# Side-chain replacements in a minibinder against HypB

The target was the probable hydrogenase maturation factor HypB.

Target sequence: MHLVGVLDIAKDILKANKRLADKNRKLLNKHGVVAFDFMGAIGSGKTLLIEKLIDNLKDKYKIACIAGDVIAKFDAERMEKHGAKVVPLNTGKECHLDAHLVGHALEDLNLDEIDLLFIENVGNLICPADFDLGTHKRIVVISTTEGDDTIEKHPGIMKTADLIVINKIDLADAVGADIKKMENDAKRINPDAEVVLLSLKTMEGFDKVLEFIEKSVKEVK

Starting binder sequence: GLREEILATAREIKKLFYEYKGGVNTKEHKRRMKRAVHRILRMMIRFYAGNKRLKRFLEELLDRLRKGEAMPIVIFVIAAKYIEEYAN

Backbone model:
């Protein structure tokens, strides 16, 4: 209560990002580009998921990526090997990806030659939650190896998601993670989100992620 | 007083954020932002010392800041939002 001016300043900061995010979304819409924001901690498997999606979709769609993770140049090289056009954003060791940086990355892309844009957000479950980038869909990737309480510990980012991916289900027994608990937590926190149980080792659940991408393209276009 | 120092520091954080939006992205600018957020969290902890729940939460945010677990600006926004919800 006594710090009302501080809250107003925080709200101004969020409004400034939101205006840029809305500008990004309008630009993407104008050029017929459907964009996905991939969020998740380092080690969640989000980079490998993006690589697999590129491999499976590149014959149908022209794909570009923005690599915003801490090791963005390394991730950019991995994605380029799979046939995507990649713009690396050097955020350093600081988790700093917002609509401003994405807007500049969009200037480096020929949007008329792109159908899908995959944005690899910074590798943590905190920073992306309040900073809309202007994408059409948000995908949160978490793994069983992060602990089966990870979803309930991070409700803010889960509430922003259109898809919650619980990855590395093949390792759940080995690490003592309760997959059903994780799935129930996700559905309780965000009843509107789709939840997918995934293993990129066995490829269980990968078709569900592909279906989500294809459905999203139809919804936006 | 303490409240006025907190508000002045929040204005400094806003200024640093808009400098960033205007193209400033040096290591020194990032350090200034981190120091400003560190300072405001310490002052908020003192200001809300009588509120055990809020104090504990703000101390956890300060620890995350020190460990580099989130952007300083994001930590500031989270702190401000949590204070609004739980300072009453």
């Amino acid at each position: 209560m006594h710090l009302v001016g501080v809250l107003d300043i925080a709200k101004d900061i969020l409004k400034a990002n939101k205006r840029l995010a809305d500008k990004n979304r309008k630009l993407l819409n104008k050029h017929g580009v459907v964009a996905f924001d991939f969020m998740g901690a380092i080690g969640s498997g989000k980079t490998l998921l993006i690589e697999k999606l590129i491999d499976n979709l590149k014959d149908k769609y022209k794909i570009a990526c923005i690599a915003g993770d801490v090791i963005a140049k390394f991730d950019a090289e991995r994605m380029e090997k799979h046939g995507a056009k990649v713009v690396p954003l050097n955020t350093g060791k600081e988790c700093h990806l917002d609509a401003h940086l994405v807007g500049h990355a969009l200037e480096d892309l020929n949007l008329d030659e792109i159908d899908l844009l995959f944005i690899e957000n910074v590798g943590n479950l905190i920073c992306p939650a309040d900073f809309d980038l202007g994408t059409h869909k948000r995908i949160v990737v978490i793994s069983t190896t992060e602990g089966d309480d990870t979803i309930e510990k991070h409700p803010g980012i889960m509430k922003t998601a259109d898809l919650i991916v619980i990855n590395k289900i093949d390792l759940a027994d080995a690490v003592g993670a309760d997959i059903k608990k994780m799935e129930n937590d996700a559905k309780r926190i965000n009843p509107d989100a789709e939840v997918v149980l995934l293993s990129l080792k066995t490829m269980e659940g990968f078709d569900k992620v592909l279906e989500f991408i294809e459905k999203s393209v139809k919804e936006v276009k | 007083g303490l409240r006025e120092e907190i508000l002045a520091t929040a204005r400094e954080i806003k200024k640093l954020f808009y400098e960033y939006k205007g193209g400033v992205n040096t290591k020194e600018h990032k350090r200034r932002m981190k120091r400003a957020v560190h300072r405001i969290l310490r002052m908020m902890i003192r200001f809300y010392a009588g509120n055990k729940r809020l104090k504990r939460f703000l101390e956890e945010l300060l620890d995350r800041l020190r460990k580099g677990e989130a952007m300083p600006i994001v930590i500031f926004v989270i702190a401000a939002k949590y204070i609004e919800e739980y300072a009453n």

All structures here were computed, so every effect on binding is a prediction, not a measurement.

## F76L

The first mutant carried F76L in binder helix 4, where Phe76 had rested against the target's Val6, Ile9, Ala10 and Ile13. It ranked worse than the starting design, which remained the incumbent. Leucine only grazed Val6, Ile9 and Ile13, and was probably too small to cover this hydrophobic helix face.

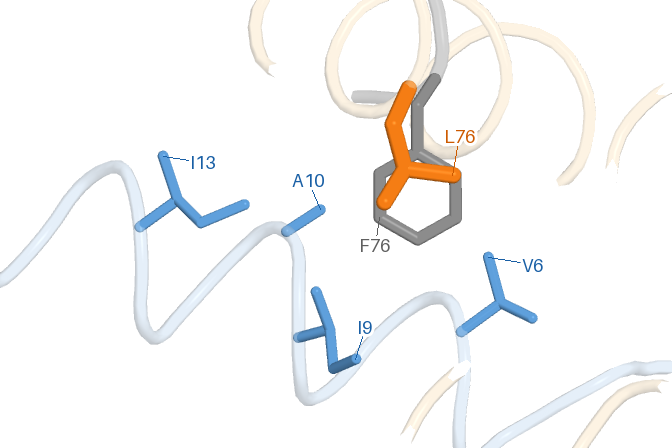
F76L, with the old side chain gray, the new one orange, and target Val6, Ile9, Ala10 and Ile13 blue. Here and below, any dashes link polar atoms that lie close in one sampled model; some don't hold up in repeat predictions, and the text doesn't count them.

## A80F

One turn along, A80F replaced an alanine that had brushed target Val6, Leu7 and Ala10. This mutant also ranked worse. Phenylalanine contacted target Leu3, Val6 and Leu7, but its bulk may have crowded an already close fit.

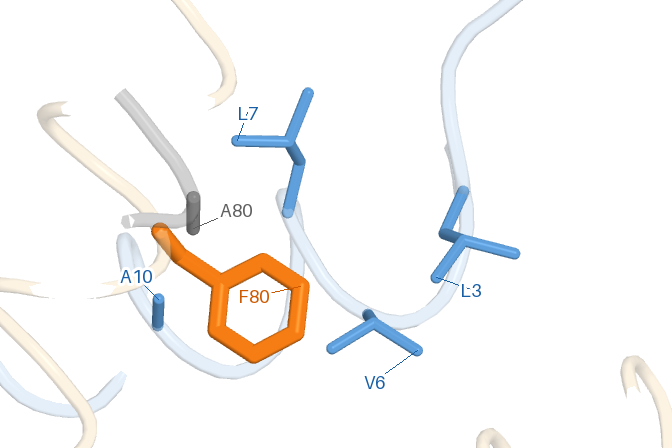
A80F beside target Leu3, Val6, Leu7 and Ala10.

## L7E and F17Y

L7E and F17Y altered helix 1, where Leu7 had met target Gly5 and Phe17 had met target Ile13. The pair ranked better and became the incumbent. Glu7 skimmed the target from His2 to Val6, Tyr17 kept the Ile13 contact, and binder Val77 gained target Ala10, Ile13 and Phe131. That added hydrophobic packing may explain the gain, though neither replacement was tested alone.

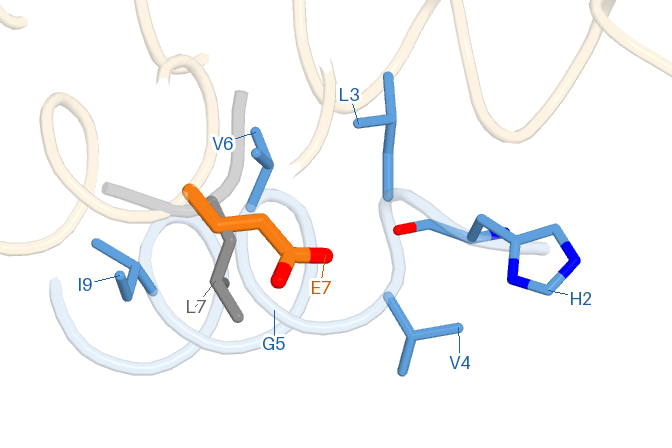
L7E near the target stretch from His2 to Val6.

## I73V and E84Q

In helix 4, I73V shortened a side chain touching target Ile13, while E84Q neutralized one touching target Leu7. The ranking was essentially unchanged, and the incumbent stayed. Both new residues kept those partners, which suggested that these conservative replacements preserved the fit.

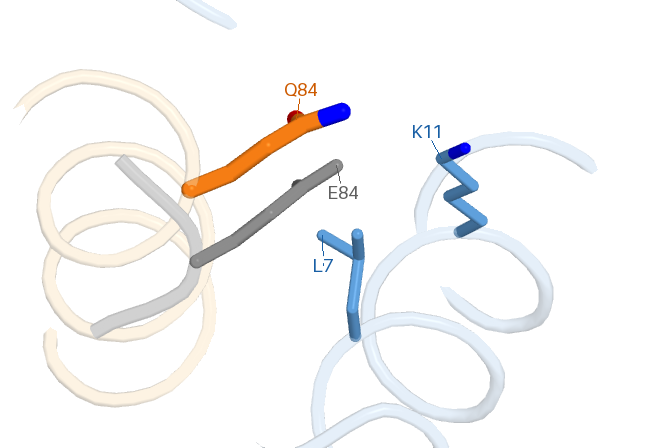
E84Q with target Leu7 and Lys11.

## E7L, R64M and V74M

E7L restored leucine where glutamate had skimmed the target's N-terminus. With it came R64M in helix 3, at a contact with target Ile126, and V74M in helix 4, where valine had touched target His96, Cys127 and Phe131. The mutant ranked better, and all three replacements were carried forward.

Leu7 regained target Gly5, Met64 lay against target Asn124 and Ile126, and Met74 reached target Asp98 while keeping Cys127 and Phe131. Binder Lys34 also formed a salt bridge with target Glu94. Flexible, nonpolar methionines plausibly suited this partly hydrophobic surface, but the individual contributions could not be separated.

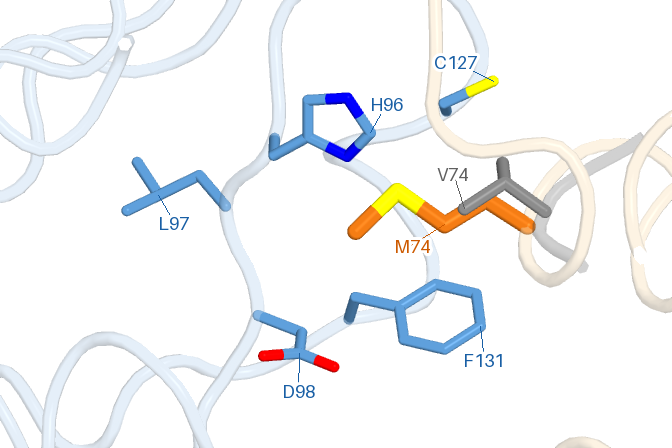
V74M among target His96, Leu97, Asp98, Cys127 and Phe131.

## I78K

I78K put a positive charge in helix 4, where isoleucine had contacted target Ile126 and Cys127. Ranking better, this mutant took over as incumbent. Lys78 still leaned on Ile126, hydrogen-bonded to its backbone and formed a salt bridge with target Asp130. Lysine probably succeeded because its hydrocarbon stem supplied packing while its charged tip found polar partners.

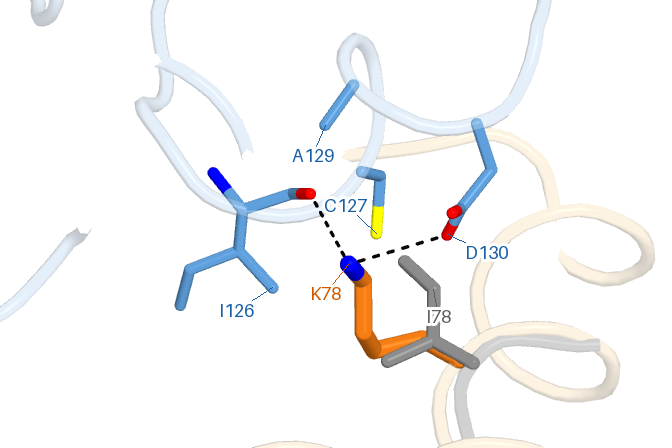
I78K beside target Ile126, Cys127, Ala129 and Asp130.

## L7E and K14L

In helix 1, L7E changed the contact with target Gly5, and K14L removed a lysine that had touched target Ile9 and paired with Asp12. The mutant ranked about level with the incumbent and was not kept. Glu7 made only glancing contacts, while Leu14 met target Ile9 and Ile13. Extra hydrophobic contact may have offset the lost salt bridge.

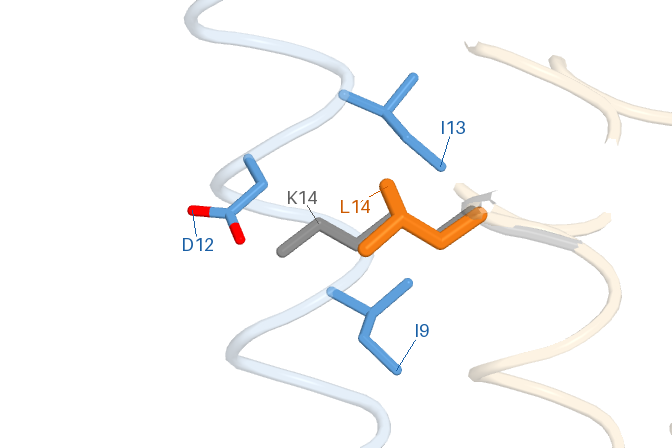
K14L with target Ile9, Asp12 and Ile13.

## Y48I, A70L and V77L

Y48I removed a helix 2 tyrosine that had touched target Met1 and Leu3 and hydrogen-bonded to the Met1 backbone. A70L enlarged a loop residue beside target Cys127, and V77L a helix 4 residue amid target Ala10, Ile13, Leu14 and Phe131. Together they ranked far worse.

Ile48 lost both the hydrogen bond and Leu3. Leu70 added target Ile126, Leu77 kept valine's partners, and binder Tyr20 lost target Asp98. Lost hydrogen bonds, crowding by the leucines, or both could have been responsible.

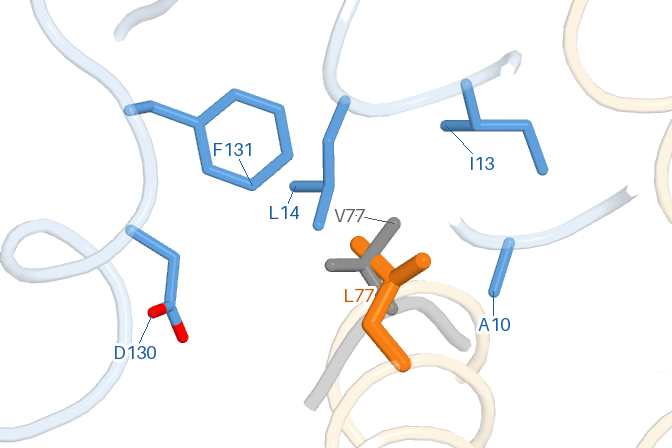
V77L amid target Ala10, Ile13, Leu14 and Phe131.

## M74F, K78R and E84K

M74F, K78R and E84K all lay in helix 4. Met74 had contacted target Asp98, Cys127 and Phe131, Lys78 had engaged target Ile126 and Asp130, and Glu84 had touched target Leu7. The combination ranked worse.

Phe74 added target Leu97, and Lys84 kept Leu7. Arg78 preserved the salt bridge but not the hydrogen bond to Ile126, while binder Gly68 lost its backbone bond to target Cys95. Those polar losses may have outweighed the added packing.

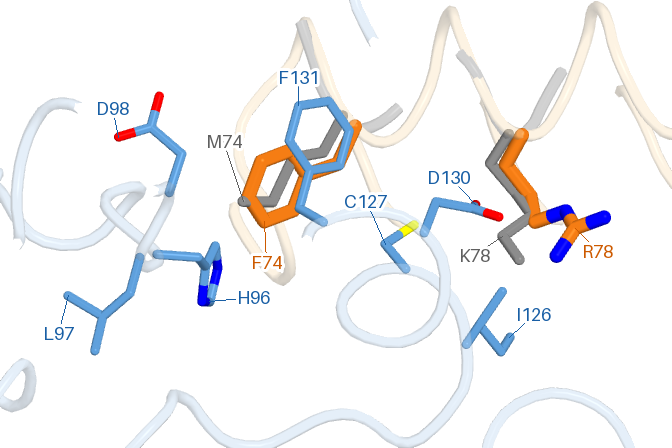
M74F and K78R near target Leu97, Asp98, Ile126, Cys127, Asp130 and Phe131.

## F57W

F57W enlarged a helix 3 ring that had only just reached target Ile126. The ranking hardly moved, so Phe57 stayed. Tryptophan made no lasting contact with the target, consistent with a position at the margin of the interface.

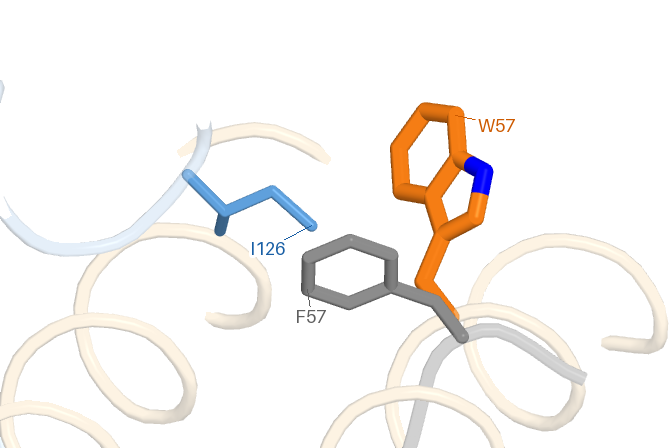
F57W and target Ile126.

## K14L and M71R

K14L, at the contact with target Ile9 and Asp12, was paired with M71R in the loop before helix 4. Met71 had lain across target His96, Leu97 and Asp98, its backbone hydrogen-bonded to that of Cys95. The result ranked worse.

Leu14 again met target Ile9 and Ile13. Arg71 formed salt bridges with target Glu94 and Asp98 but lost Leu97 and the Cys95 bond. Since K14L had been tolerated alongside L7E, arginine was the likelier cause: charge pairs may have been a poor exchange for a close fit between the loops.

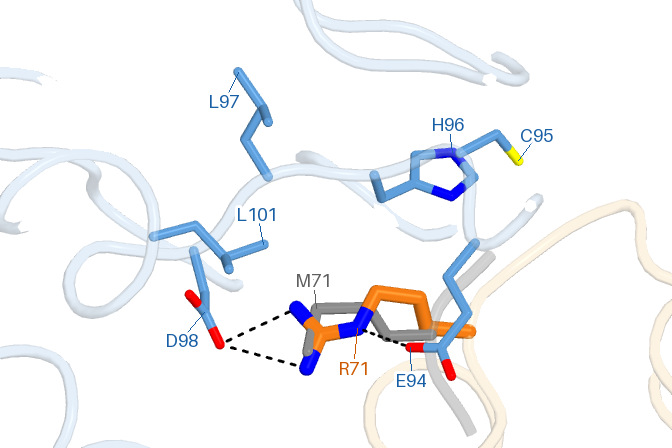
M71R along the target loop from Glu94 to Asp98.

## M74F, F76I and K81L

This mutant combined M74F, F76I and K81L in helix 4. Met74 had touched target Asp98, Cys127 and Phe131, Phe76 had covered the target's N-terminal helix, and Lys81 had paired with target Asp130. It ranked far worse. The binder could not be placed reliably, so no contacts explained the result, although shrinking Phe76 had already proved unfavorable.

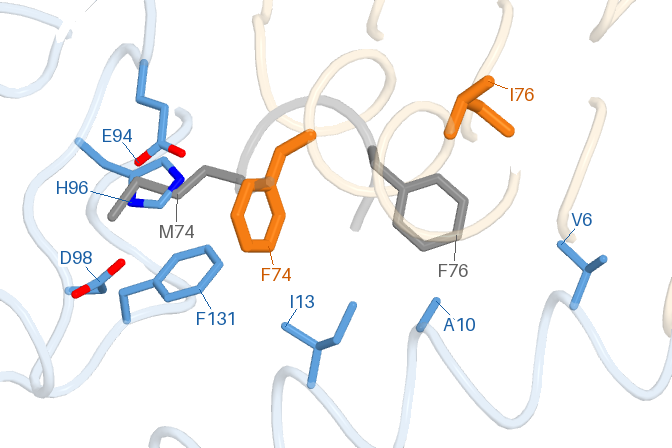
M74F and F76I with target Val6, Ala10, Ile13, His96, Asp98 and Phe131.

## A10V, I73A and E84H

A10V in helix 1 accompanied I73A and E84H in helix 4. The old residues had touched target Val6, Ile13 and Leu7, respectively. This set ranked worse than the incumbent. Val10 added target Ile9 and His84 kept Leu7, but Ala73 no longer reached the target. Losing that hydrophobic contact was a plausible cause, since valine at 73 had retained it without an evident penalty.

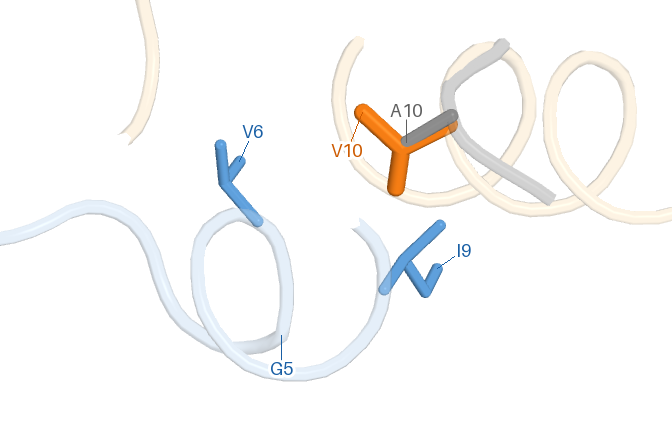
A10V beside target Gly5, Val6 and Ile9.

## K14L and Y82D

K14L again removed the partner of target Ile9 and Asp12, while Y82D replaced a helix 4 tyrosine that had no persistent contact with the target. The mutant ranked far worse, and its modelled placement was too uncertain for contacts to be read. Aspartate favors helices poorly and cannot reproduce aromatic packing, so it may have destabilized the binder itself.

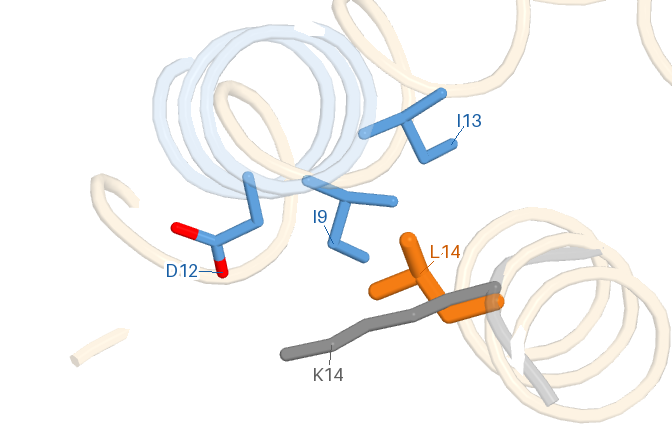
K14L, with the mutant laid onto the earlier design's pose, near target Ile9, Asp12 and Ile13.

## K14M and M74R

K14M changed the same lysine, and M74R put a charge where methionine had met target Asp98, Cys127 and Phe131. A far worse ranking followed. The binder shifted, neither new residue held a target contact, and hydrogen bonds to target Met1 and Cys95 disappeared. Arginine may have been hard to accommodate beside nonpolar Cys127 and Phe131, though its effect was not isolated.

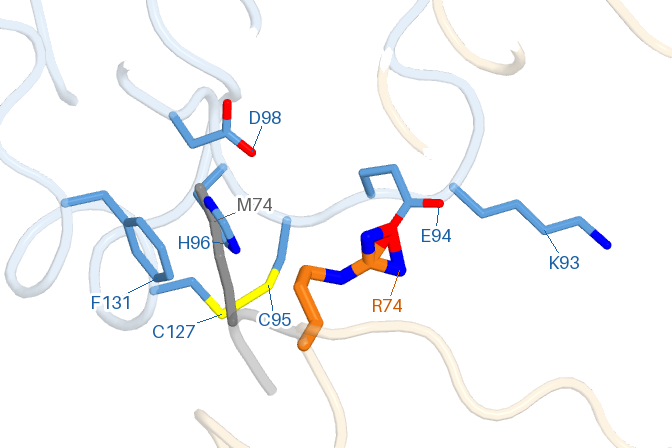
M74R with target Glu94, His96, Asp98, Cys127 and Phe131.

## V77I

V77I added a single carbon to the helix 4 valine nestled among target Ala10, Ile13, Leu14 and Phe131. It ranked worse. Isoleucine kept the same partners, while binder Lys21 came near the like-charged target Arg19. The contacts offered no clear explanation, but valine may already have filled the available space, as the mutant containing V77L also hinted.

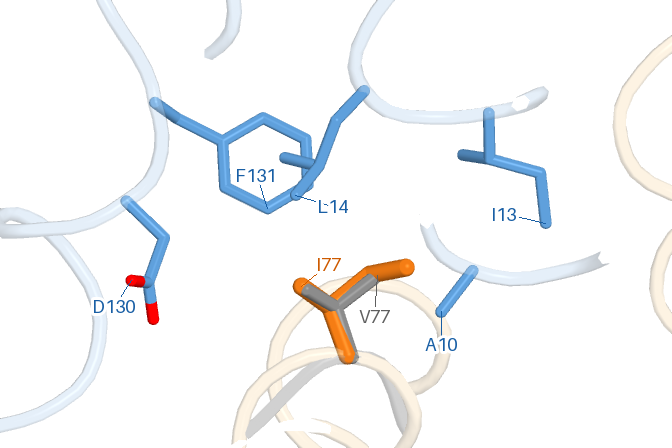
V77I among target Ala10, Ile13, Leu14 and Phe131.

## K14L and M71K

K14L, opposite target Ile9 and Asp12, was combined with M71K, where methionine had engaged the target loop from Cys95 to Asp98. The pair ranked far worse. Leu14 touched target Ile9 and Ile13. Lys71 formed a salt bridge with target Asp98 but lost Leu97, and the backbone bonds from binder positions 68 and 71 to target Cys95 vanished. As with arginine, a charged residue here seemed to disturb the pairing of the loops.

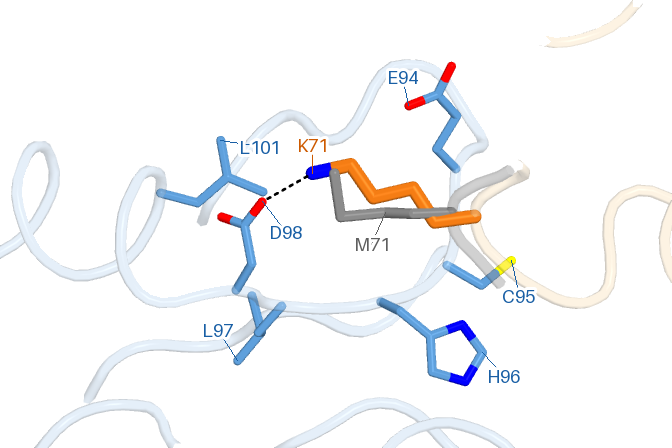
M71K beside target Glu94, Cys95, His96, Leu97 and Asp98.

## L7S and Y18G

L7S and Y18G trimmed helix 1 side chains that had touched target Gly5 and Ala16, respectively. The mutant ranked about the same, leaving the incumbent in place. Neither new residue maintained contact with the target, which suggested that the original contacts had contributed little.

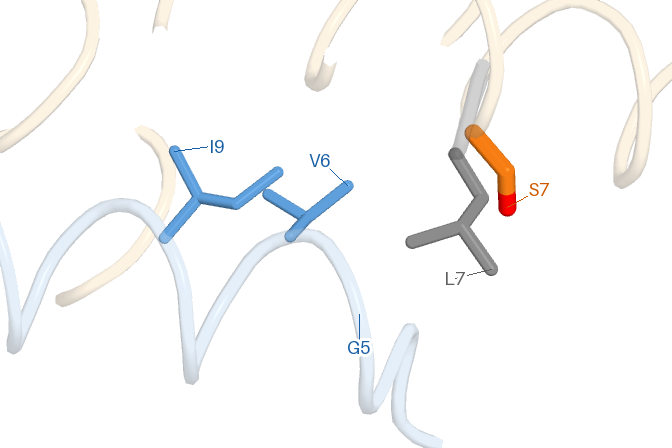
L7S near target Gly5, Val6 and Ile9.

## The final design: F17Y, R64M, V74M and I78K

The best design was the incumbent established by I78K. It ranked far better than the start, and its interface was predicted with confidence.

Final binder sequence: GLREEILATAREIKKLYYEYKGGVNTKEHKRRMKRAVHRILRMMIRFYAGNKRLKRFLEELLDMLRKGEAMPIMIFVKAAKYIEEYAN

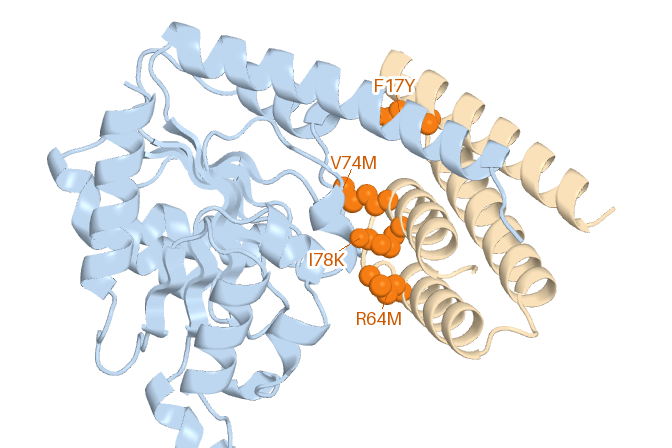
The final complex, with the target pale blue, the binder pale orange, and side chains that differ from the start as orange spheres.

## What HypB wanted from a binder

Against the target's N-terminal helix, the predictions favored closely sized hydrophobic binder residues: phenylalanine at 76, valine at 77, alanine at 80, and isoleucine or valine at 73. Near the target stretch from Asn124 to Phe131, they favored lysine at 78, which joined binder Lys81 in pairing with target Asp130. Methionines at 64 and 74 and tyrosine at 17 were favored too, though only as parts of combined replacements. The best model also held target Cys95 through the backbones of binder Gly68 and Met71, and target Met1 through binder Tyr48.

The predictions disfavored shrinking binder Phe76 or enlarging Val77 or Ala80. With less certainty, because other replacements came along, they argued against positive charges at 71 or 74 and aspartate at 82. Binder positions 7, 18 and 57 appeared more forgiving.